Side-chain substitutions in a minibinder against a Myxococcales helix-turn-helix regulator

The site on this target, a helix-turn-helix transcriptional regulator from Myxococcales, poses a mixed chemical problem. It is rich in arginine and lysine, yet it also presents aromatic rings, polar side chains and exposed loop backbone, so a partner must reconcile charge, shape and hydrogen bonding. All structures and binding outcomes here are computed, and none has been measured.

Target sequence: MPKGEDGVCVVERRLALLAGRFRAEILKALEQGEVHFNALKRLTGASANSLTRQVRALEEEGLVTSRRETRWGRNQYALTEAGRRTLAILDAVAKLPGP

Starting binder, 69 residues: NLSDRPLTADEALDELDKASDAAGVDGMASFFRLVKRQGHTPSQLASIRDATFMRYGENVADLFDEVIA

This is the structural model for those sequences.
Amino acid sequence: MPKGEDGVCVVERRLALLAGRFRAEILKALEQGEVHFNALKRLTGASANSLTRQVRALEEEGLVTSRRETRWGRNQYALTEAGRRTLAILDAVAKLPGP
Amino acid sequence: NLSDRPLTADEALDELDKASDAAGVDGMASFFRLVKRQGHTPSQLASIRDATFMRYGENVADLFDEVIA
């Protein structure tokens, strides 16, 4: 198992990232295309503060990105390629045999 | 009346949207001047700044910083 700079298994670190509140839900919400911040709030039920923390964490890890049409316009959030692959893995995990 | 008391980040985003729709960047600047006057704590301002950044990006967040300073 590859280890990162802090000696922690890369898989373990990635799983810890995805276990954060609303994070899987945010990735799922972005599956069908770009979404504005308020739409993410609505879909997750998160406060602005909570959603900010969770989206920033996903952006820092390269799973989510943002763009805007104009300098002063609203951000639209989207999955990166890594984010799409991560969501596909989460979907596969959800299909594992359960109790 | 939201102008008479400190705003939560959620309230500020709603008001920022209205200001942007009404007058674009000039509306947003006017709203941030109102926020400056309303007696927000540093923590409350940080929350509004962070939400502004997430909703509108760096340029509008920089405008917030310029006005609040």

In the starting model, the binder's first helix faces target F37, K41, A48 and R74. Its third helix lies against target F37, R56 and the loop around N75, while its second and fourth helices meet target W72. Each trial alters the running best, initially this design, and is compared with it. Substitutions always refer to the binder.

Trial 1. The D17W/E58Q mutant looks like a step backward in predicted binding. Binder D17, in the first helix, forms a salt bridge with target R74, whereas binder E58, in the fourth, only grazes target R68. The variant has no reliable pose, so its contacts are unknown. Removing acids from a basic site is a plausible cause, as is the bulk of tryptophan.

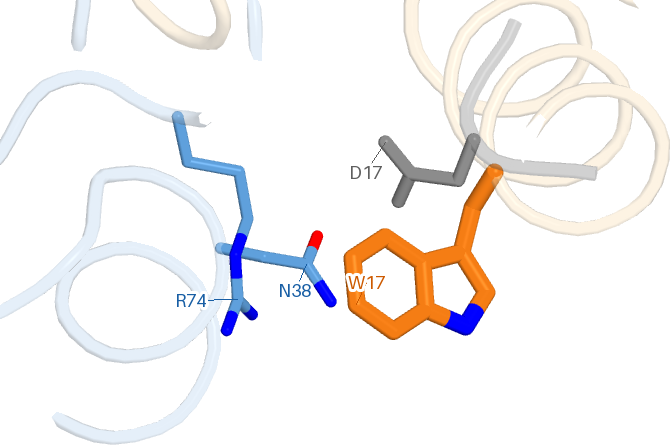
D17W near target N38 and R74, with the old side chain gray, the new one orange and target residues blue, as in all close-ups. Each close-up shows one of several predicted models, with close polar atoms joined by dashes; a bond that most other predictions lack is treated as absent in the text.

Trial 2. In the R55W/Y56W variant, the predicted association with the target is stronger than in the running best. Both positions lie in the third helix. Binder W55 gives up arginine's hydrogen bond to target N38, but keeps the packing on F37 and N38 and the backbone pairing with N75, and adds packing on R74. Binder W56 still rests on target G73 and R74, without tyrosine's hydrogen bond. Removing a positive charge near target R74 may outweigh these losses. Both substitutions are carried forward.

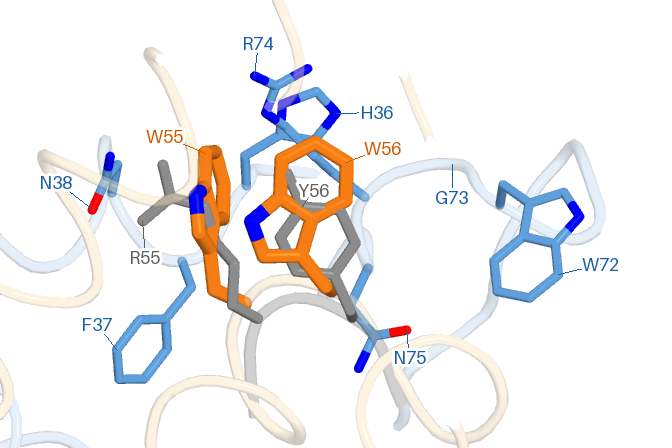
R55W/Y56W among target H36, F37, N38 and W72 to N75.

Trial 3. With M54L/W56E, the binder is predicted to engage the target far less readily. Binder M54 nestles among target F37, T52, V55, R56 and Y77, and binder W56 covers target G73 and R74. No dependable pose emerges. Branched leucine may fit poorly where flexible methionine sits, and glutamate offers no ring to lay against the loop, but the effects cannot be separated.

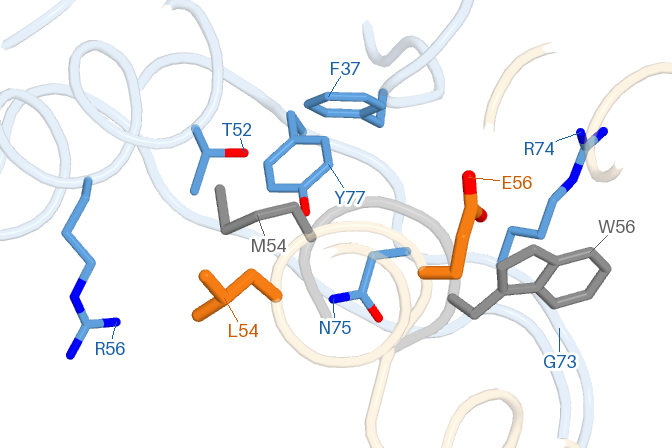
M54L/W56E with target F37, T52, R56, G73, R74, N75 and Y77.

Trial 4. The D10A/D50P mutant looks like a large step backward in the predictions. Binder D10, in the first helix, pairs with target K41 and hydrogen-bonds to the A48 backbone; binder D50 pairs with target R56. The variant cannot be placed with confidence. Neither replacement can form a salt bridge, and proline may also distort the third helix.

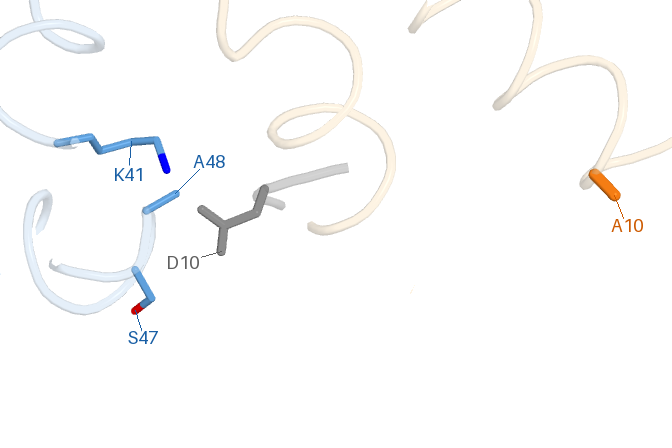
D10A, laid onto the earlier design's pose, beside target K41, S47 and A48.

Trial 5. In the F53E/W55H variant, modelled binding is much stronger than in the running best. Binder E53, in the third helix, keeps the backbone hydrogen bond to target N75 and adds a salt bridge with R56. Binder H55 retains tryptophan's contacts, reaches target H36 and hydrogen-bonds to the N38 backbone. The first helix also packs more extensively, on target N38 and K41. Better charge pairing and a smaller, polar ring may both contribute, and the pair is carried forward.

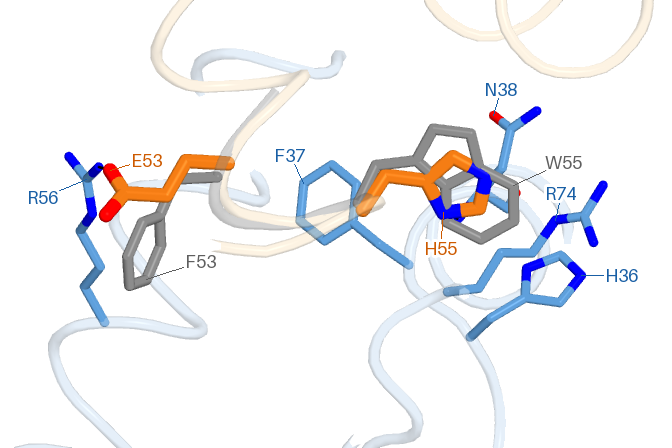
F53E/W55H with target H36, F37, N38, R56 and R74.

Trial 6. Given H55E/W56F, the binder is expected to bind the target more readily. Binder E55 hydrogen-bonds to target H36 and to the backbone of both F37 and N38, and forms a salt bridge with R74. A carboxylate suits this spot, probably because backbone amides at the start of a helix are free to donate hydrogen bonds and an arginine lies alongside. Binder F56 stays on target G73 and R74 but loses a contact that tryptophan made with W72. Both substitutions enter the running best, their separate contributions unresolved.

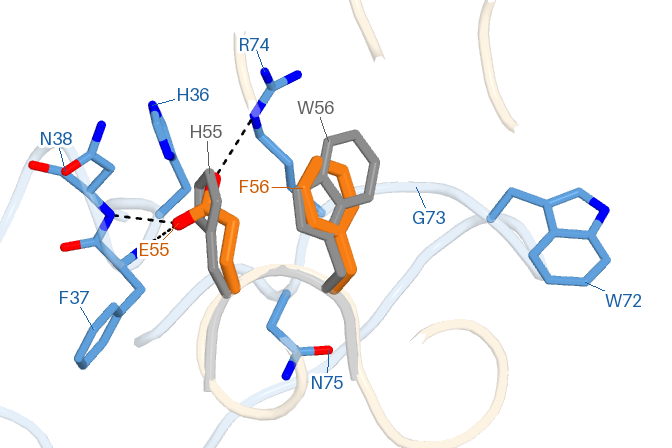
H55E/W56F among target H36, F37, N38 and W72 to N75.

Trial 7. The K18R/A22R mutant looks essentially unchanged in predicted binding. Neither first-helix position touches the target consistently, before or after. Added positive charge appears to be tolerated away from the interface, and the running best stands.

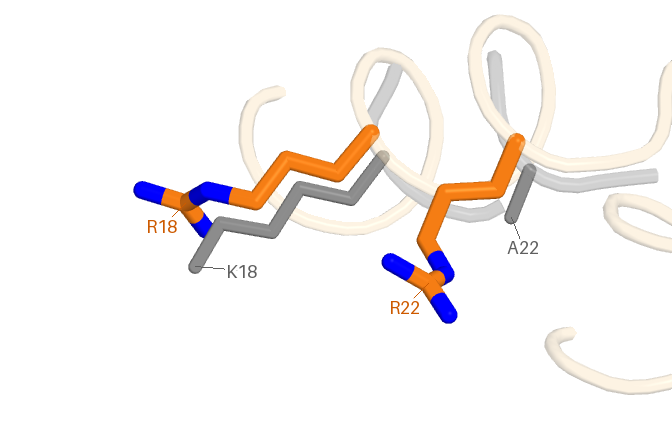
K18R/A22R, with no target residue near enough to be drawn.

Trial 8. In the T41S/V60A variant, computed binding is about as strong as in the running best. Binder position 41 lies in a loop with no persistent target contact. In the fourth helix, alanine only brushes target W72, on which valine packed. Binder M28 and L63 now meet that ring and may compensate. Neither substitution is kept.

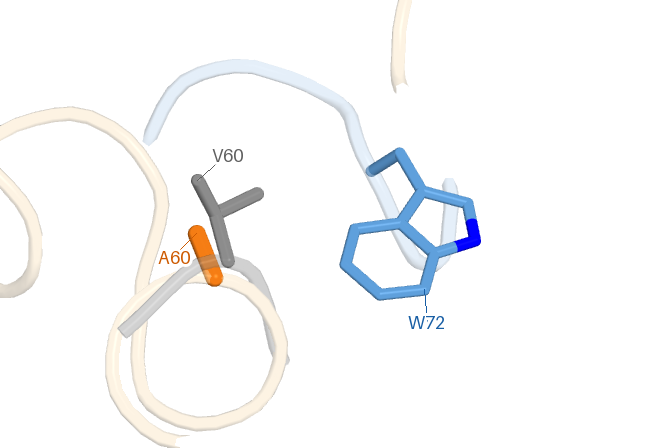
V60A beside target W72.

Trial 9. With V25F/E55D, the binder is predicted to bind far less readily. Binder V25, in the second helix, packs against target W72, and binder E55 holds the polar network around target H36 to N38 and R74. The variant yields no trustworthy pose. Phenylalanine may crowd W72, while aspartate, one methylene shorter than glutamate, may fall short of its partners.

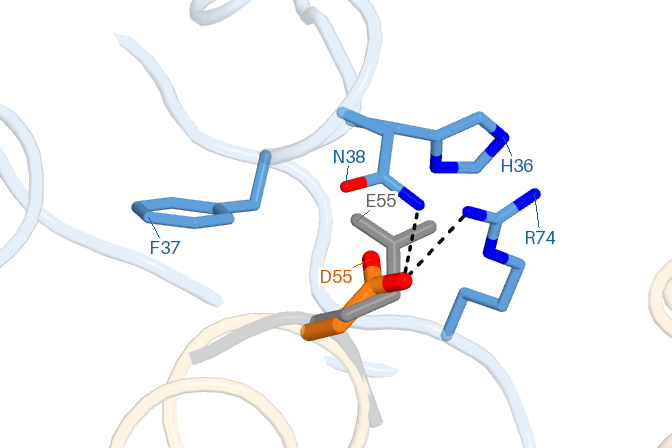
E55D with target H36, F37, N38 and R74.

Trial 10. The S47T/N59E mutant looks level with the running best in the predictions. Binder T47, in the third helix, packs on target N49, which serine hardly reached. Binder E59, in the fourth, gains a salt bridge with target R71 but loses asparagine's hydrogen bond to that residue's backbone and its packing on W72. Binder D10 also loses packing on target S47 and A48. Gains and losses seem to cancel, and the pair is not adopted.

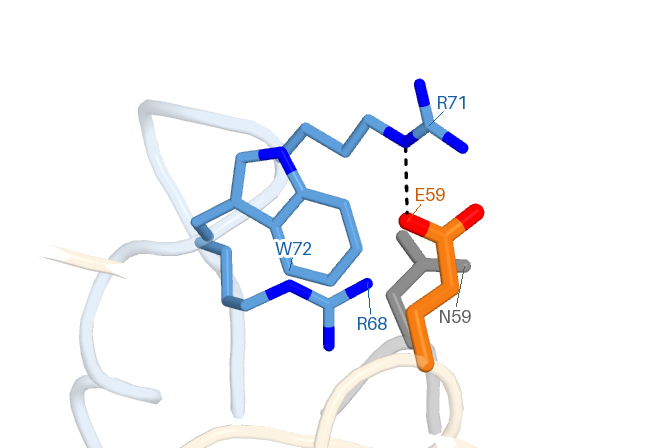
N59E near target R68, R71 and W72.

Trial 11. In the E58K/V60I variant, the predicted association roughly matches that of the running best. Binder position 58 remains at the margin of target R68, which may be why reversing its charge is tolerated. Binder I60 packs on target W72 as valine does. The running best is unchanged.

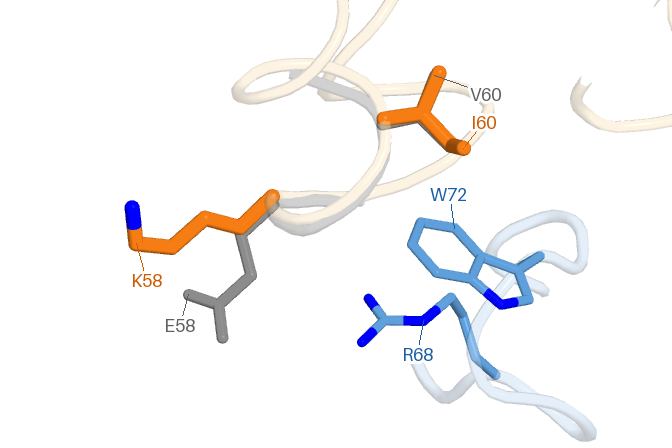
E58K/V60I near target R68 and W72.

Trial 12. Carrying A9L/E55A, the binder is expected to engage the target much less readily. Binder L9, in the first helix, adds packing on target A48 and N49. Binder A55 keeps only its contact with target F37 and the backbone pairing with N75, losing the side-chain hydrogen bonds and salt bridge. Binder D10 and D14 lose contacts too. The missing carboxylate is the likelier cause, although leucine could be shifting the first helix.

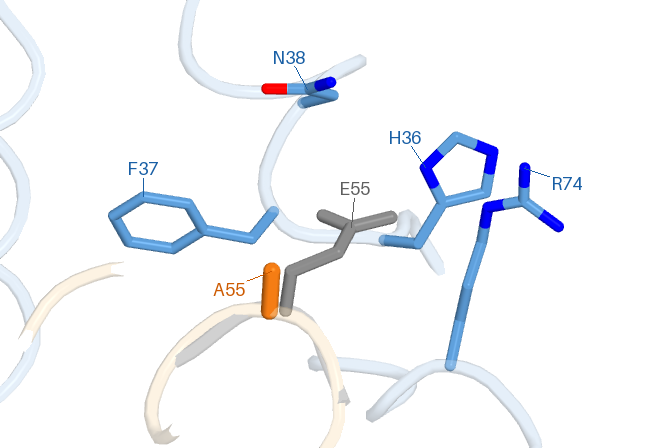
E55A with target H36, F37, N38 and R74.

Trial 13. The S47D/F56Y mutant looks neutral for predicted binding. Binder D47 gains a hydrogen bond and packing with target N49. Binder Y56 keeps the ring on target G73 and R74 and adds a hydrogen bond to R74. These bonds bring no evident benefit, perhaps because they merely replace bonds to water, and the pair is set aside.

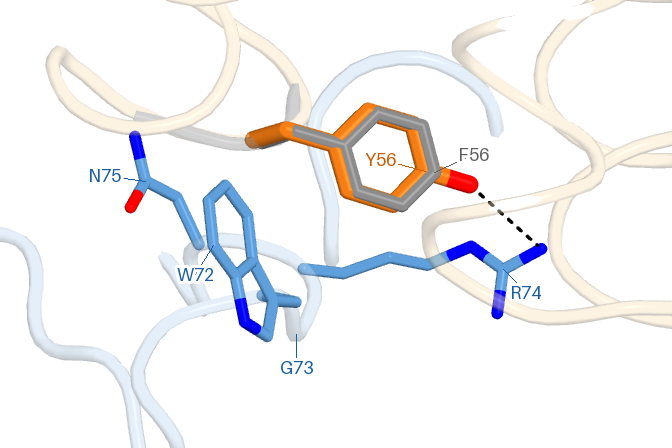
F56Y against target W72, G73, R74 and N75.

Trial 14. In the V25W/M54H variant, modelled binding is far weaker than in the running best. No credible pose is obtained. Histidine puts a rigid, polar ring where binder M54 fills the largely nonpolar pocket by target F37, V55 and Y77, and tryptophan may be too bulky where binder V25 meets target W72. Either could be responsible.

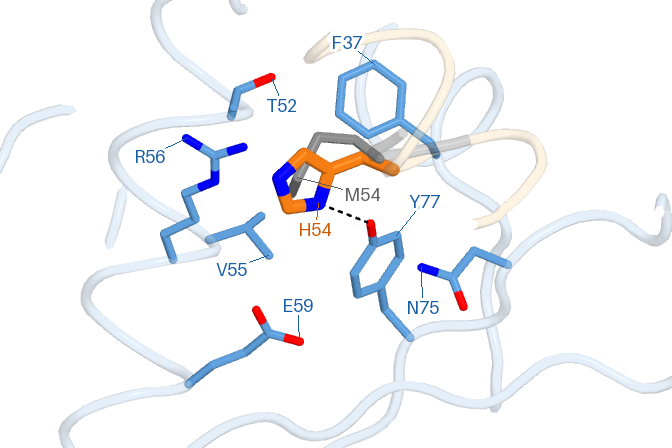
M54H with target F37, T52, V55, R56, E59, N75 and Y77.

Trial 15. With L13F/E55D, the binder is predicted to bind much less readily. Binder F13, in the first helix, touches target F37, N38 and K41, just as leucine does. Binder D55 keeps the salt bridge with target R74 but loses the hydrogen bonds to H36 and the backbone of F37 and N38. Binder D14 also loses its bond to target N38. Together with trial 9, this suggests that charge is insufficient without glutamate's reach, though aspartate is never tested alone.

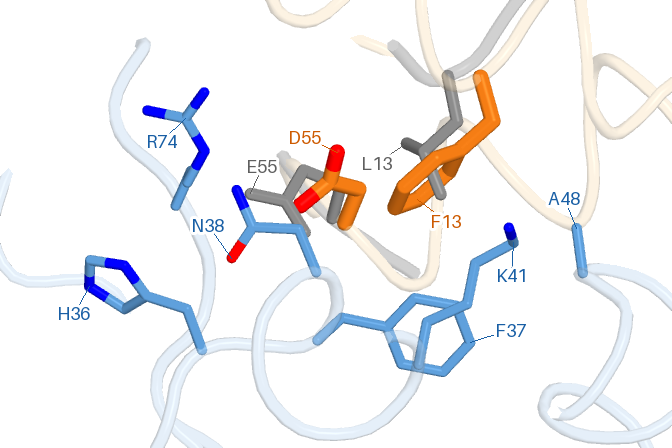
L13F/E55D with target H36, F37, N38, K41, A48 and R74.

Trial 16. The E53R/E55N mutant looks like a setback in predicted binding. Binder R53 replaces the salt bridge to target R56 with a close approach of like charges. Binder N55 preserves the hydrogen bonds to target H36 and the F37 and N38 backbone, but cannot form the salt bridge with R74. Binder M54 also loses its packing on target Y77. Poorer charge complementarity is the probable explanation.

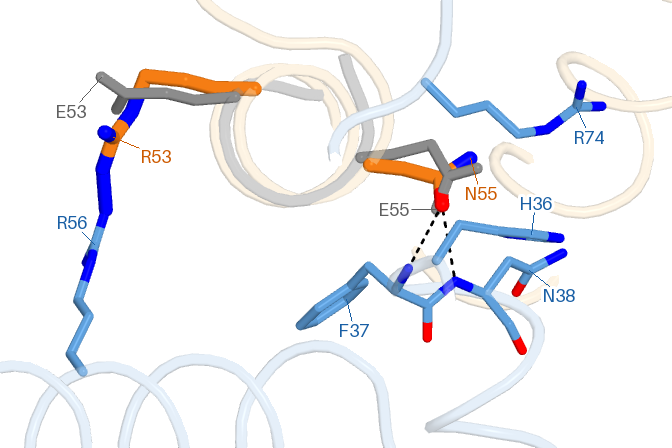
E53R/E55N with target H36, F37, N38, R56 and R74.

Trial 17. In the N59D/V60R variant, the computed association is weaker than in the running best. Binder D59 pairs with target R68 but gives up asparagine's contacts with R71 and W72. Binder R60 no longer packs on target W72 and brings positive charge close to R68. Since milder changes at each position were tolerated, repulsion or the combined loss of loop contacts may be responsible.

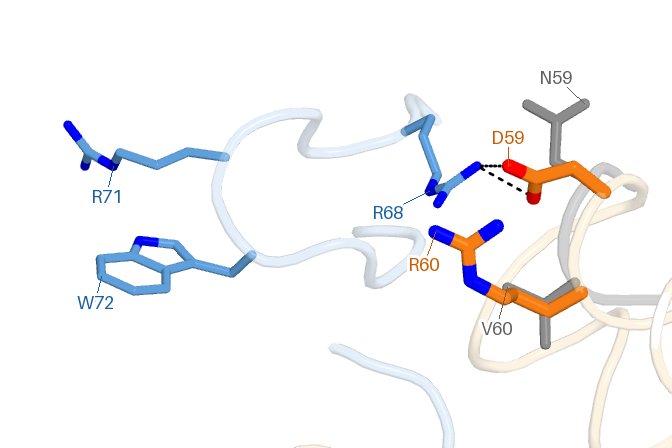
N59D/V60R near target R68, R71 and W72.

Trial 18. Given D14L/E55Y, the binder is expected to bind far less readily. In the first helix, leucine loses the hydrogen bond from binder D14 to target N38 and finds no lasting contact. Binder Y55 packs on target F37, N38 and R74 and hydrogen-bonds to N38 and R74, but lacks the salt bridge and the bonds to H36 and the F37 and N38 backbone. Binder L13 and D17 also lose contacts with target N38, so weakened anchoring there plausibly explains the decline.

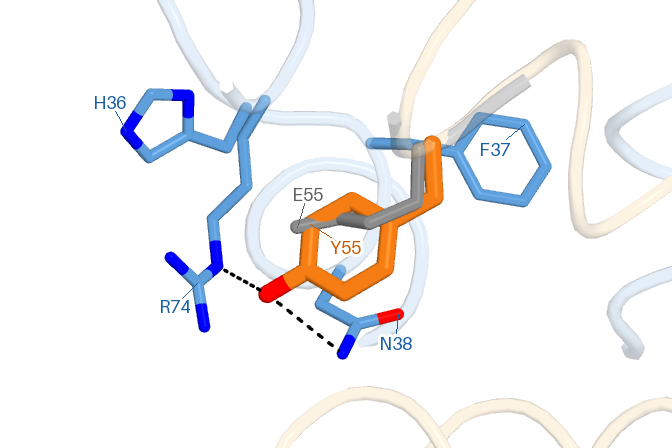
E55Y with target H36, F37, N38 and R74.

The best design overall is that of trial 6, which differs from the start by F53E/R55E/Y56F. Its predicted binding is far better than the start's, and its interface is modelled with confidence.

Final binder: NLSDRPLTADEALDELDKASDAAGVDGMASFFRLVKRQGHTPSQLASIRDATEMEFGENVADLFDEVIA

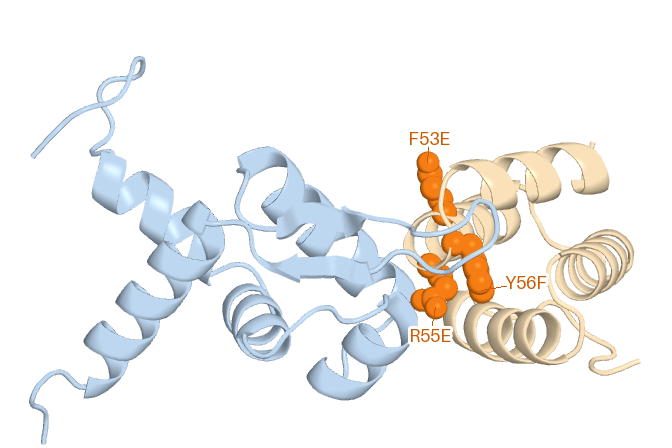
The final complex, with the target pale blue, the binder pale orange and the side chains that differ from the start shown as orange spheres.

The predictions favor a binder whose interface centers on positions 53 to 56, with its backbone hydrogen-bonded to target N75. They favor an acid at 53 facing target R56, methionine at 54 in the pocket by target F37 and Y77, and an aromatic ring at 56 over target G73 and R74, where phenylalanine and tyrosine appear comparable. At 55 they favor glutamate, which has both the charge to pair with target R74 and the length to reach H36 and the neighboring backbone.

Around this center, the favored design keeps binder D10 against target K41, D14 and D17 against N38, D17 and D21 against R74, and D50 against R56. Modest nonpolar side chains at binder 13, 25 and 60 cover target F37 and W72. The predictions argue against positive charge directly facing the target's arginines, removal of the anchoring acids, replacement of binder M54 or E55 and, more tentatively, large rings at 25 or proline at 50. Extra polar contacts at the rim bring no clear predicted gain. Because every trial pairs substitutions, each single-position preference remains an inference.